The target was a YokE-like PH domain-containing protein from Methanimicrococcus, or possibly a single domain of that protein. Its site lay where a strand ran beside a helix, offering exposed backbone, hydrophobic side chains and a few charges. The binder was a nanobody of 125 residues, numbered here sequentially along the chain rather than by an antibody convention. Every structure and effect described was computed, not measured.

Target sequence: MEDILIDVRKKLSEKGFIQNDLLTWGMKREASISLNRENVFFGIKDGEFMILPFTDFNTVLYDQVKYYKKGEVEIKFLSFFGTFKITFKNGSKKKSTKYGLLAGREDIKEIILVFYD

Starting nanobody sequence: DVQLVESGGGLVNPGGSLRLSCAASGRSIRTDEVGWFRQAPGKEREFVVAILLGVITEDAVSLEGRFTISRDNAKNTVYLQINSLRPEDTAVYYCASRSRRSSDWYFGVDSVDYWGQGTLVTVSS

Modelled complex:
């Protein structure tokens, strides 16, 4: 699993999408686990939290990358479900999405420390 | 190193609210993971909620939304607001902290670096 991320980490760093070679990925949690999956990479650049969609490791949706500043997202870990809940804030509007981490659990903690530090 | 002192416990009626405080001394706990556990009589100590920088960790106890954790870094203090108190919330509440270097997001009893002495919350039945 870490071997899969080595090439992606290098490519994203070279393209300038992330810093510190910090990258992990998660899968959007749906009500049904057999439905269409939405995968994202998580990273950090210039103090901003990156979310980058992909369909498989060879098909990265670079034009859909999003970067979030502090205050634009709220991150919770839901220990009972083993998931991260990310709430996106746009003024008074909020939308939440849950992600299960599949690899790079230690990287997500480091990404969060850099993001909030 | 770090000393944690809880306060704010007491006797309350069902449906009431309490705010518990965990004052830290020795050094800043801004970048530590700090959380709350509780232990009811005859039961094992159980995780309630924790905060690491801007990230909150919730579990079965706190998922109902009755428990709100917050941090005041200027006072080196972490708070637990408990609303809609029920008799089953009767327990000793403990503040706990650990290094942010822990690799696991789950905040287990065995991973705690520092415990407070606890503060008793009693909800009348």
């Amino acid at each position: 699993m870490e071997d899969i991320l080595i090439d992606v980490r290098k490519k994203l760093s070279e393209k300038g999408f992330i810093q510190n070679d910090l990258l992990t990925w998660g899968m959007k949690r749906e009500a049904s686990i057999s439905l269409n999956r939405e995968n994202v990479f998580f990273g950090i650049k210039d103090g901003e939290f990156m979310i980058l969609p992909f369909t498989d490791f060879n098909t990265v949706l670079y034009d859909q990358v999003k970067y979030y500043k502090k205050g634009e997202v709220e991150i919770k870990f839901l220990s009972f479900f083993g998931t991260f809940k990310i709430t996106f804030k746009n003024g008074s509007k909020k939308k939440s999405t849950k992600y299960g981490l599949l690899a790079g659990r230690e990287d997500i903690k480091e990404i969060i420390l850099v993001f909030y530090d | 190193d770090v000393q944690l002192v809880e306060s704010g416990g007491g006797l309350v009626n069902p449906g009431g609210s309490l705010r518990l405080s965990c004052a830290a001394s020795g050094r800043s706990i801004r970048t530590d993971e700090v959380g709350w556990f509780r232990q009811a009589p005859g039961k094992e100590r159980e995780f309630v909620v924790a905060i690491l920088l801007g990230v909150i960790t919730e579990d079965a106890v706190s998922l109902e939304g009755r428990f709100t954790i917050s941090r005041d870094n200027a006072k080196n203090t972490v708070y637990l607001q408990i609303n809609s108190l029920r008799p089953e919330d009767t327990a000793v509440y403990y503040c706990a902290s650990r290094s942010r270097r822990s690799s696991d997001w789950y905040f287990g009893v065995d991973s705690v670096d520092y415990w407070g002495q606890g503060t008793l919350v009693t909800v009348s039945s």

The target's strand ran from Ile75 to Leu78 and led into a helical turn at Ser79 and Phe80, while the neighbouring helix presented Ile108, Lys109, Ile112, Leu113 and Tyr116. In the starting design, the nanobody's CDR2 loop lay along the strand, CDR3 covered the ground between strand and helix, and CDR1 reached the target's terminal Asp117. Each mutant was made from the best design so far, called the working design, and compared with it.

Against the target, the E58F mutant was predicted to perform far worse than the starting design. Glu58, in CDR2, had formed a salt bridge with the target's Lys76 and backbone hydrogen bonds with Phe77 and Ser79. Phenylalanine offered the lysine no negative charge, which may explain why no reliable binding mode emerged.

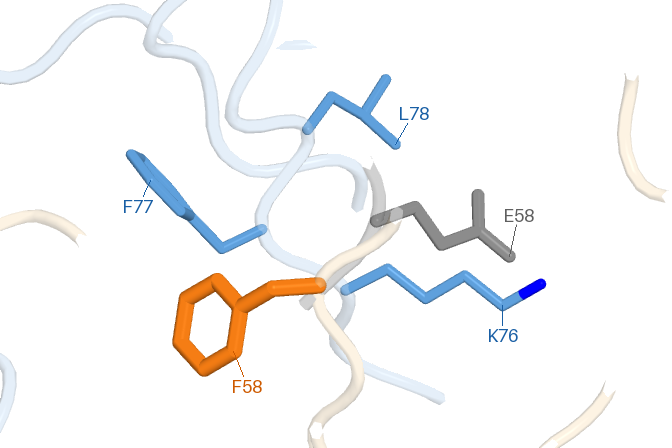
E58F laid onto the earlier design's pose, with the old side chain in gray, the new one in orange and target residues Lys76, Phe77 and Leu78 in blue. In every panel, a dashed line is a polar contact in that particular model; the text counts only contacts that most of the models share.

E58Y was a large predicted loss for binding. Tyrosine added a hydroxyl to the ring and could in principle have accepted a hydrogen bond from the target's Lys76. It could not restore the salt bridge, however, and this complex was also too uncertain to interpret.

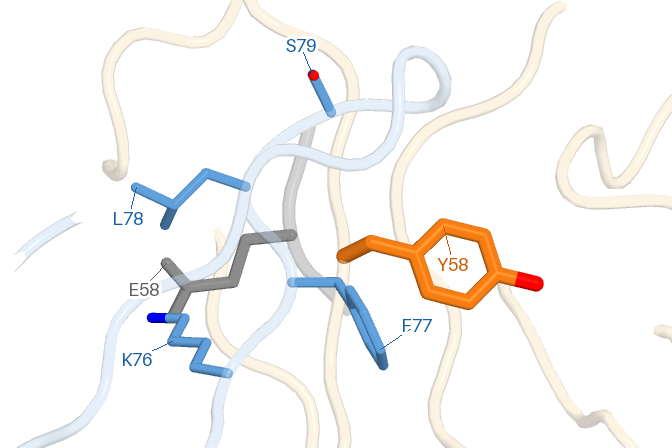
E58Y beside target residues Lys76, Phe77, Leu78 and Ser79.

Computationally, the binder carrying R100N bound more favorably than the starting design. Arg100, in CDR3, had rested against the target's Leu113, and the shorter, neutral asparagine did the same, so the contacts did not explain the gain. Removing a positive charge from a loop facing the target's Lys109 may have helped. This mutant became the working design.

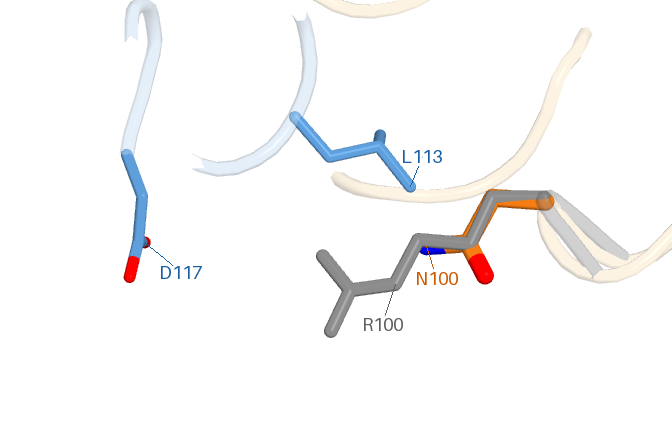
R100N with target residues Leu113 and Asp117.

The D59Y mutant seemed, in the model, to bind much less strongly than the working design. Asp59, in CDR2, had touched the target's Ser79 and hydrogen-bonded to the backbone of Phe80. A short carboxylate is well suited to exposed backbone amides at the start of a helical turn. Tyrosine probably could not serve that role, and the mutant had no dependable pose.

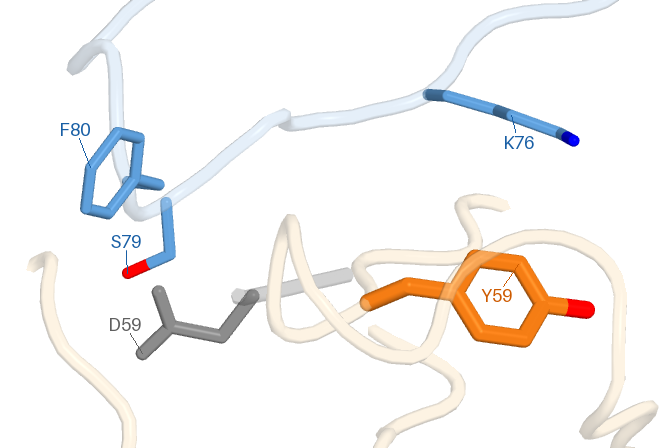
D59Y laid onto the earlier design's pose, near target residues Lys76, Ser79 and Phe80.

The E58Q mutant performed far worse than the working design in the prediction, with no credible complex. Glutamine retained almost the shape of glutamate, which had both lain against the target's Lys76 and paired with its charge. Bulk alone therefore could not account for the results at this position, and the missing negative charge was the likelier cause.

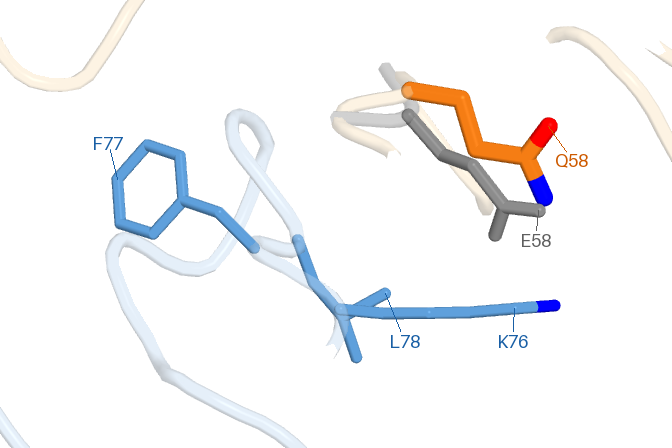
E58Q laid onto the earlier design's pose, beside target residues Lys76, Phe77 and Leu78.

W105M was essentially neutral for predicted binding, and tryptophan was retained. The binder's Trp105, in CDR3, had lain among the target's Phe77, Phe84, Arg105, Ile108, Lys109 and Ile112, with a hydrogen bond to the backbone of Arg105. Methionine kept the contacts with both phenylalanines and Lys109 but gave up the rest. A flexible hydrophobic side chain apparently covered enough of this patch to stand in for the indole.

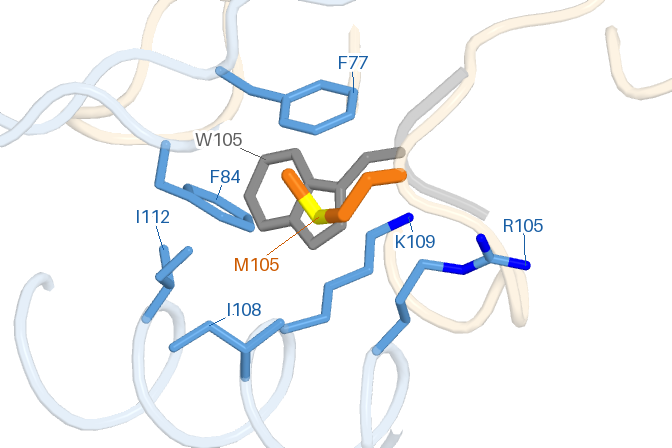
W105M among target residues Phe77, Phe84, Arg105, Ile108, Lys109 and Ile112.

In the calculation, the binder carrying T57Q compared unfavorably with the working design. Threonine and glutamine at this CDR2 position both touched the target's Phe77. Elsewhere, however, the binder's Ala60 lost contact with Phe80, and its Ser102 lost a backbone hydrogen bond to Lys109. Threonine's branched side chain favors an extended backbone, and replacing it may have loosened the seating of the loop.

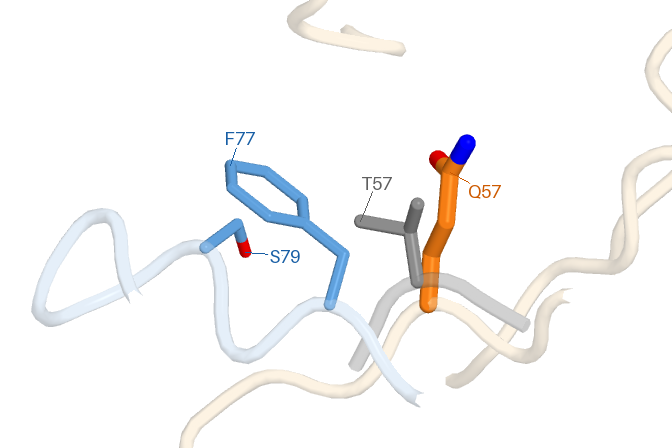
T57Q with target residues Phe77 and Ser79.

E58Y, now made alongside Asn100, appeared to bind far less strongly than the working design in the model. As before, the glutamate that paired with the target's Lys76 was gone, and the nanobody could not be placed with confidence. The improvement in CDR3 evidently did not compensate.

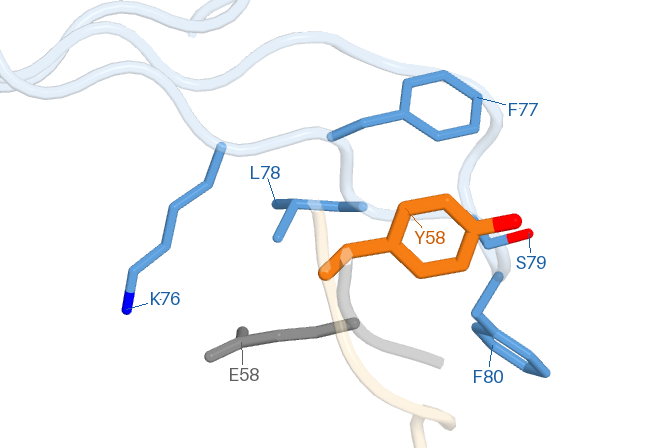
E58Y laid onto the earlier design's pose, with target residues Lys76, Phe77, Leu78, Ser79 and Phe80.

Against the target, the R98I mutant was predicted to fare much worse than the working design. Arg98, in CDR3, had sat close to the target's Lys109, a meeting of like charges that looked unfavorable. Yet isoleucine left no trustworthy pose, a result the contacts did not explain. The arginine may have supported the conformation of its own loop.

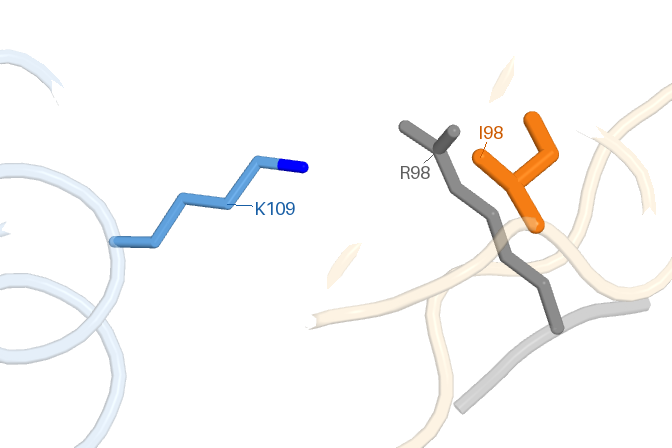
R98I near the target's Lys109.

Y106F was computed to be about neutral for binding and was not carried forward. Tyr106, in CDR3, had touched the target's Phe77, Ser79 and Arg105 and hydrogen-bonded to that arginine. Phenylalanine kept Phe77 and Ser79 but lost the arginine, suggesting that the hydroxyl contributed little. Exposed hydrogen bonds often add little because water can replace them.

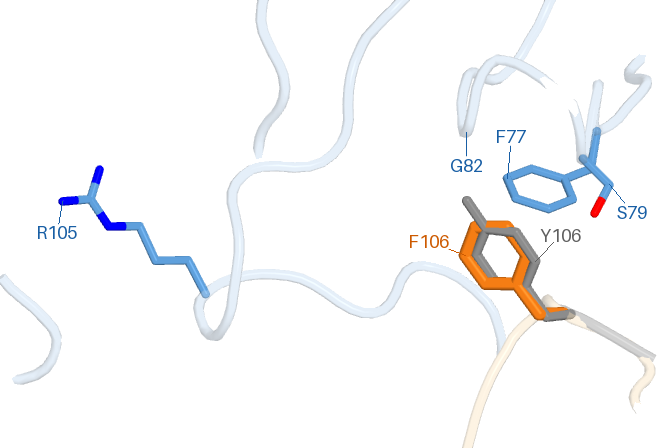
Y106F with target residues Phe77, Ser79, Gly82 and Arg105.

Computationally, the binder carrying V55W bound far less favorably than the working design. Val55, in CDR2, had nestled between Ile75 and Lys76 on the target's strand and Ile112 and Tyr116 on its helix. Tryptophan was probably too large for this enclosed space, hydrophobic though it was, and no convincing complex was obtained.

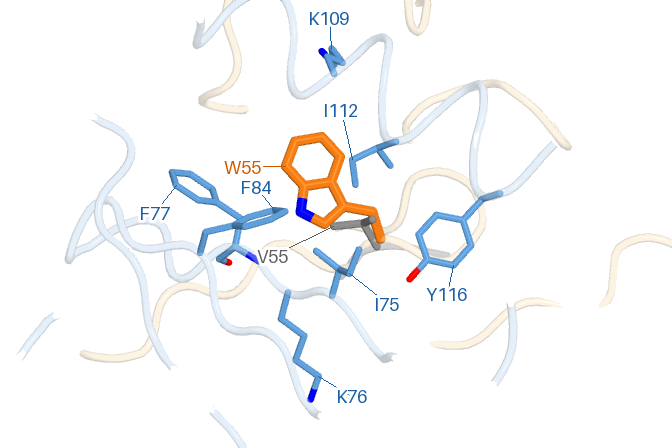
V55W among target residues Ile75, Lys76, Phe77, Phe84, Lys109, Ile112 and Tyr116.

The Y106I mutant seemed to bind about as strongly as the working design in the model, and tyrosine stayed. Isoleucine touched only the target's Phe77, giving up Ser79 and Arg105. Even the aromatic ring thus appeared dispensable when a hydrophobic side chain still met Phe77.

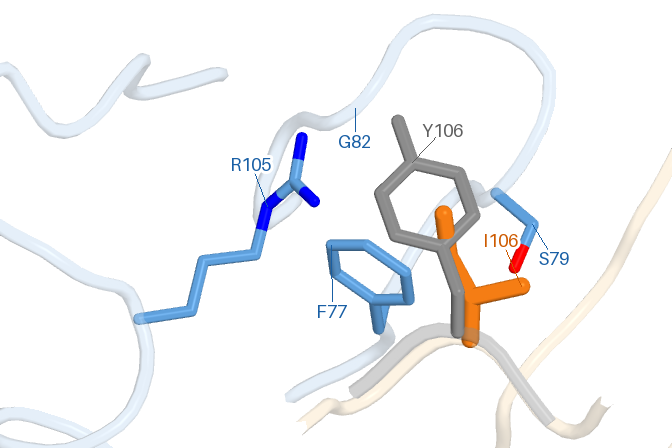
Y106I with target residues Phe77, Ser79, Gly82 and Arg105.

The L52F mutant was predicted to perform better than the working design. In that design, Leu52 of CDR2 had touched the target's Leu113, whereas phenylalanine lay against Lys109 and Ile112. The binder's Leu53 also gained contact with Ile112, while its Ala60 lost Phe80 and its Asn100 lost Leu113. The broad ring may have better covered the helix, including the aliphatic stem of the lysine. The working design now carried both R100N and L52F.

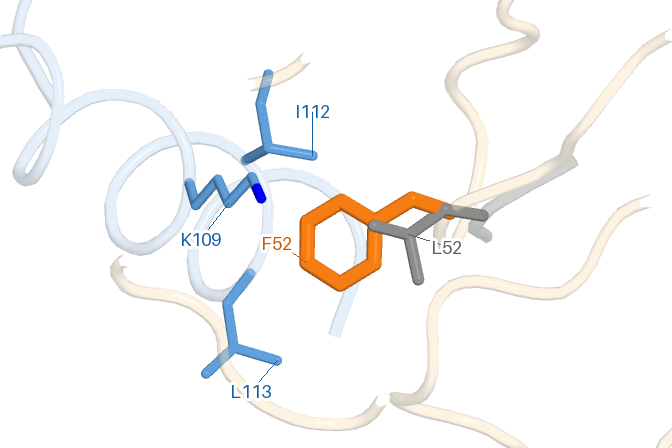
L52F against target residues Lys109, Ile112 and Leu113.

D104K was a loss for predicted binding. This CDR3 position hydrogen-bonded to the target's Lys109 through its backbone, and that bond survived. The binder's Trp105 gained contact with the target's Leu101, while its Glu58 no longer lay as closely against Lys76. Reversing the charge near Lys109 plausibly introduced repulsion, although the contacts did not show this directly.

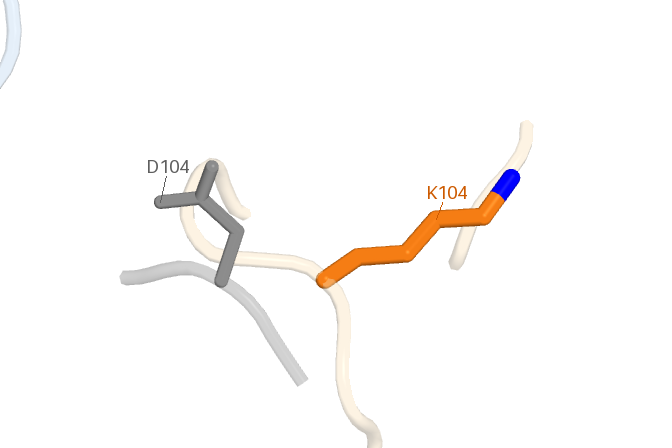
D104K with the old binder laid onto the new pose, and no target residue close enough to be drawn.

In the calculation, the binder carrying R30N compared very unfavorably with the working design. Arg30, in CDR1, had formed a salt bridge with the target's Asp117. Asparagine had neither the reach nor the charge to maintain it, and the pose became unreliable. This ion pair may have secured one end of the interface.

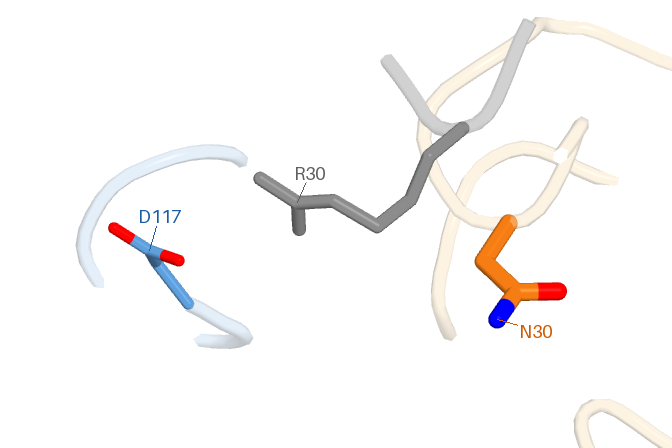
R30N near the target's Asp117.

E58Q, made this time with both Phe52 and Asn100 present, again appeared to bind much less strongly than the working design in the model. No dependable complex emerged without the charged partner for the target's Lys76. The new packing on the helix apparently could not replace that salt bridge.

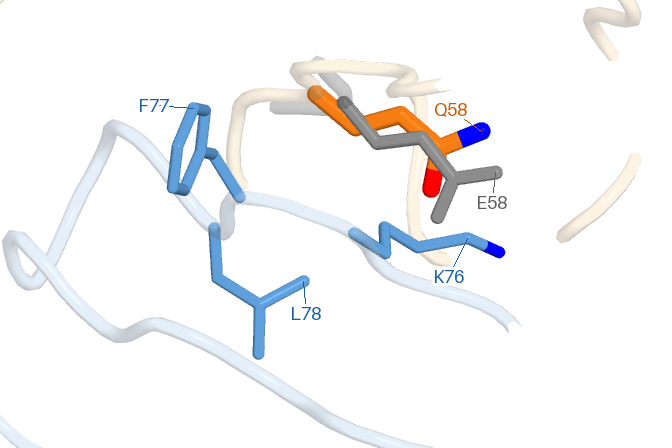
E58Q beside target residues Lys76, Phe77 and Leu78.

Against the target, the Y106W mutant was predicted to perform on par with the working design and was not adopted. Tyrosine had by then been touching the target's Phe77, Ser79 and Gly82. Tryptophan kept Phe77 and Gly82 and exchanged the packing against Ser79 for a hydrogen bond to its backbone. Contact with Phe77 was the feature shared by every side chain tried here.

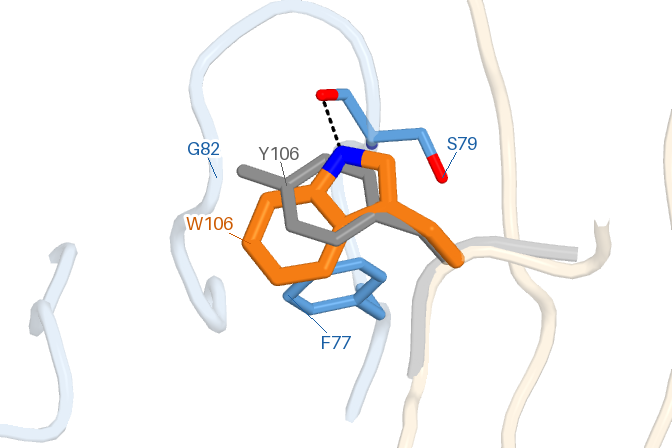
Y106W with target residues Phe77, Ser79 and Gly82.

L53A was a predicted gain for binding. Leu53, in CDR2, had touched the target's Ile112, Leu113 and Tyr116, while alanine reached only Tyr116. The neighbouring Phe52, however, now extended its contacts to Leu113, although the binder's Glu33 lost a salt bridge with Lys109. Trimming the leucine may have let the ring settle more fully onto the helix. The substitution was kept.

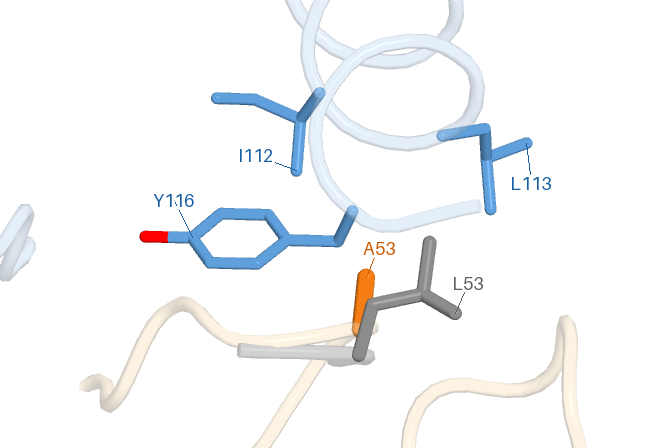
L53A with target residues Ile112, Leu113 and Tyr116.

The best design overall combined R100N, L52F and L53A. It was predicted to bind far better than the starting nanobody, and its interface was modelled with confidence.

Final nanobody sequence: DVQLVESGGGLVNPGGSLRLSCAASGRSIRTDEVGWFRQAPGKEREFVVAIFAGVITEDAVSLEGRFTISRDNAKNTVYLQINSLRPEDTAVYYCASRSNRSSDWYFGVDSVDYWGQGTLVTVSS

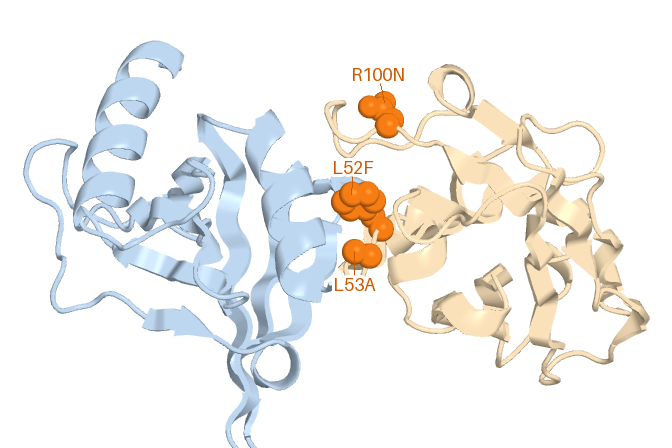
The final complex, with the target in pale blue, the binder in pale orange and the side chains that differ from the start as orange spheres.

Taken together, the predictions favored a binder that paired its CDR2 backbone with the target's strand and held specific polar partners around a hydrophobic centre. Those partners were Glu58 for the target's Lys76, Asp59 for the backbone of Phe80, and Arg30 for Asp117. Between strand and helix, they favored a compact valine at binder position 55, with threonine at 57 against the target's Phe77. On the helix, the preferred arrangement was an aromatic ring at 52, spanning the target's Lys109, Ile112 and Leu113, with a small residue beside it at 53. Asparagine was preferred to arginine at 100.

The binder's positions 105 and 106 were more forgiving, accepting each hydrophobic replacement tried while still meeting the target's Phe77. The predictions argued against neutralizing the charged anchors, forcing bulk into position 55, lengthening position 57 to glutamine or placing a positive charge at 104. They also argued against exchanging Arg98 for isoleucine, however awkward that arginine looked beside the target's Lys109.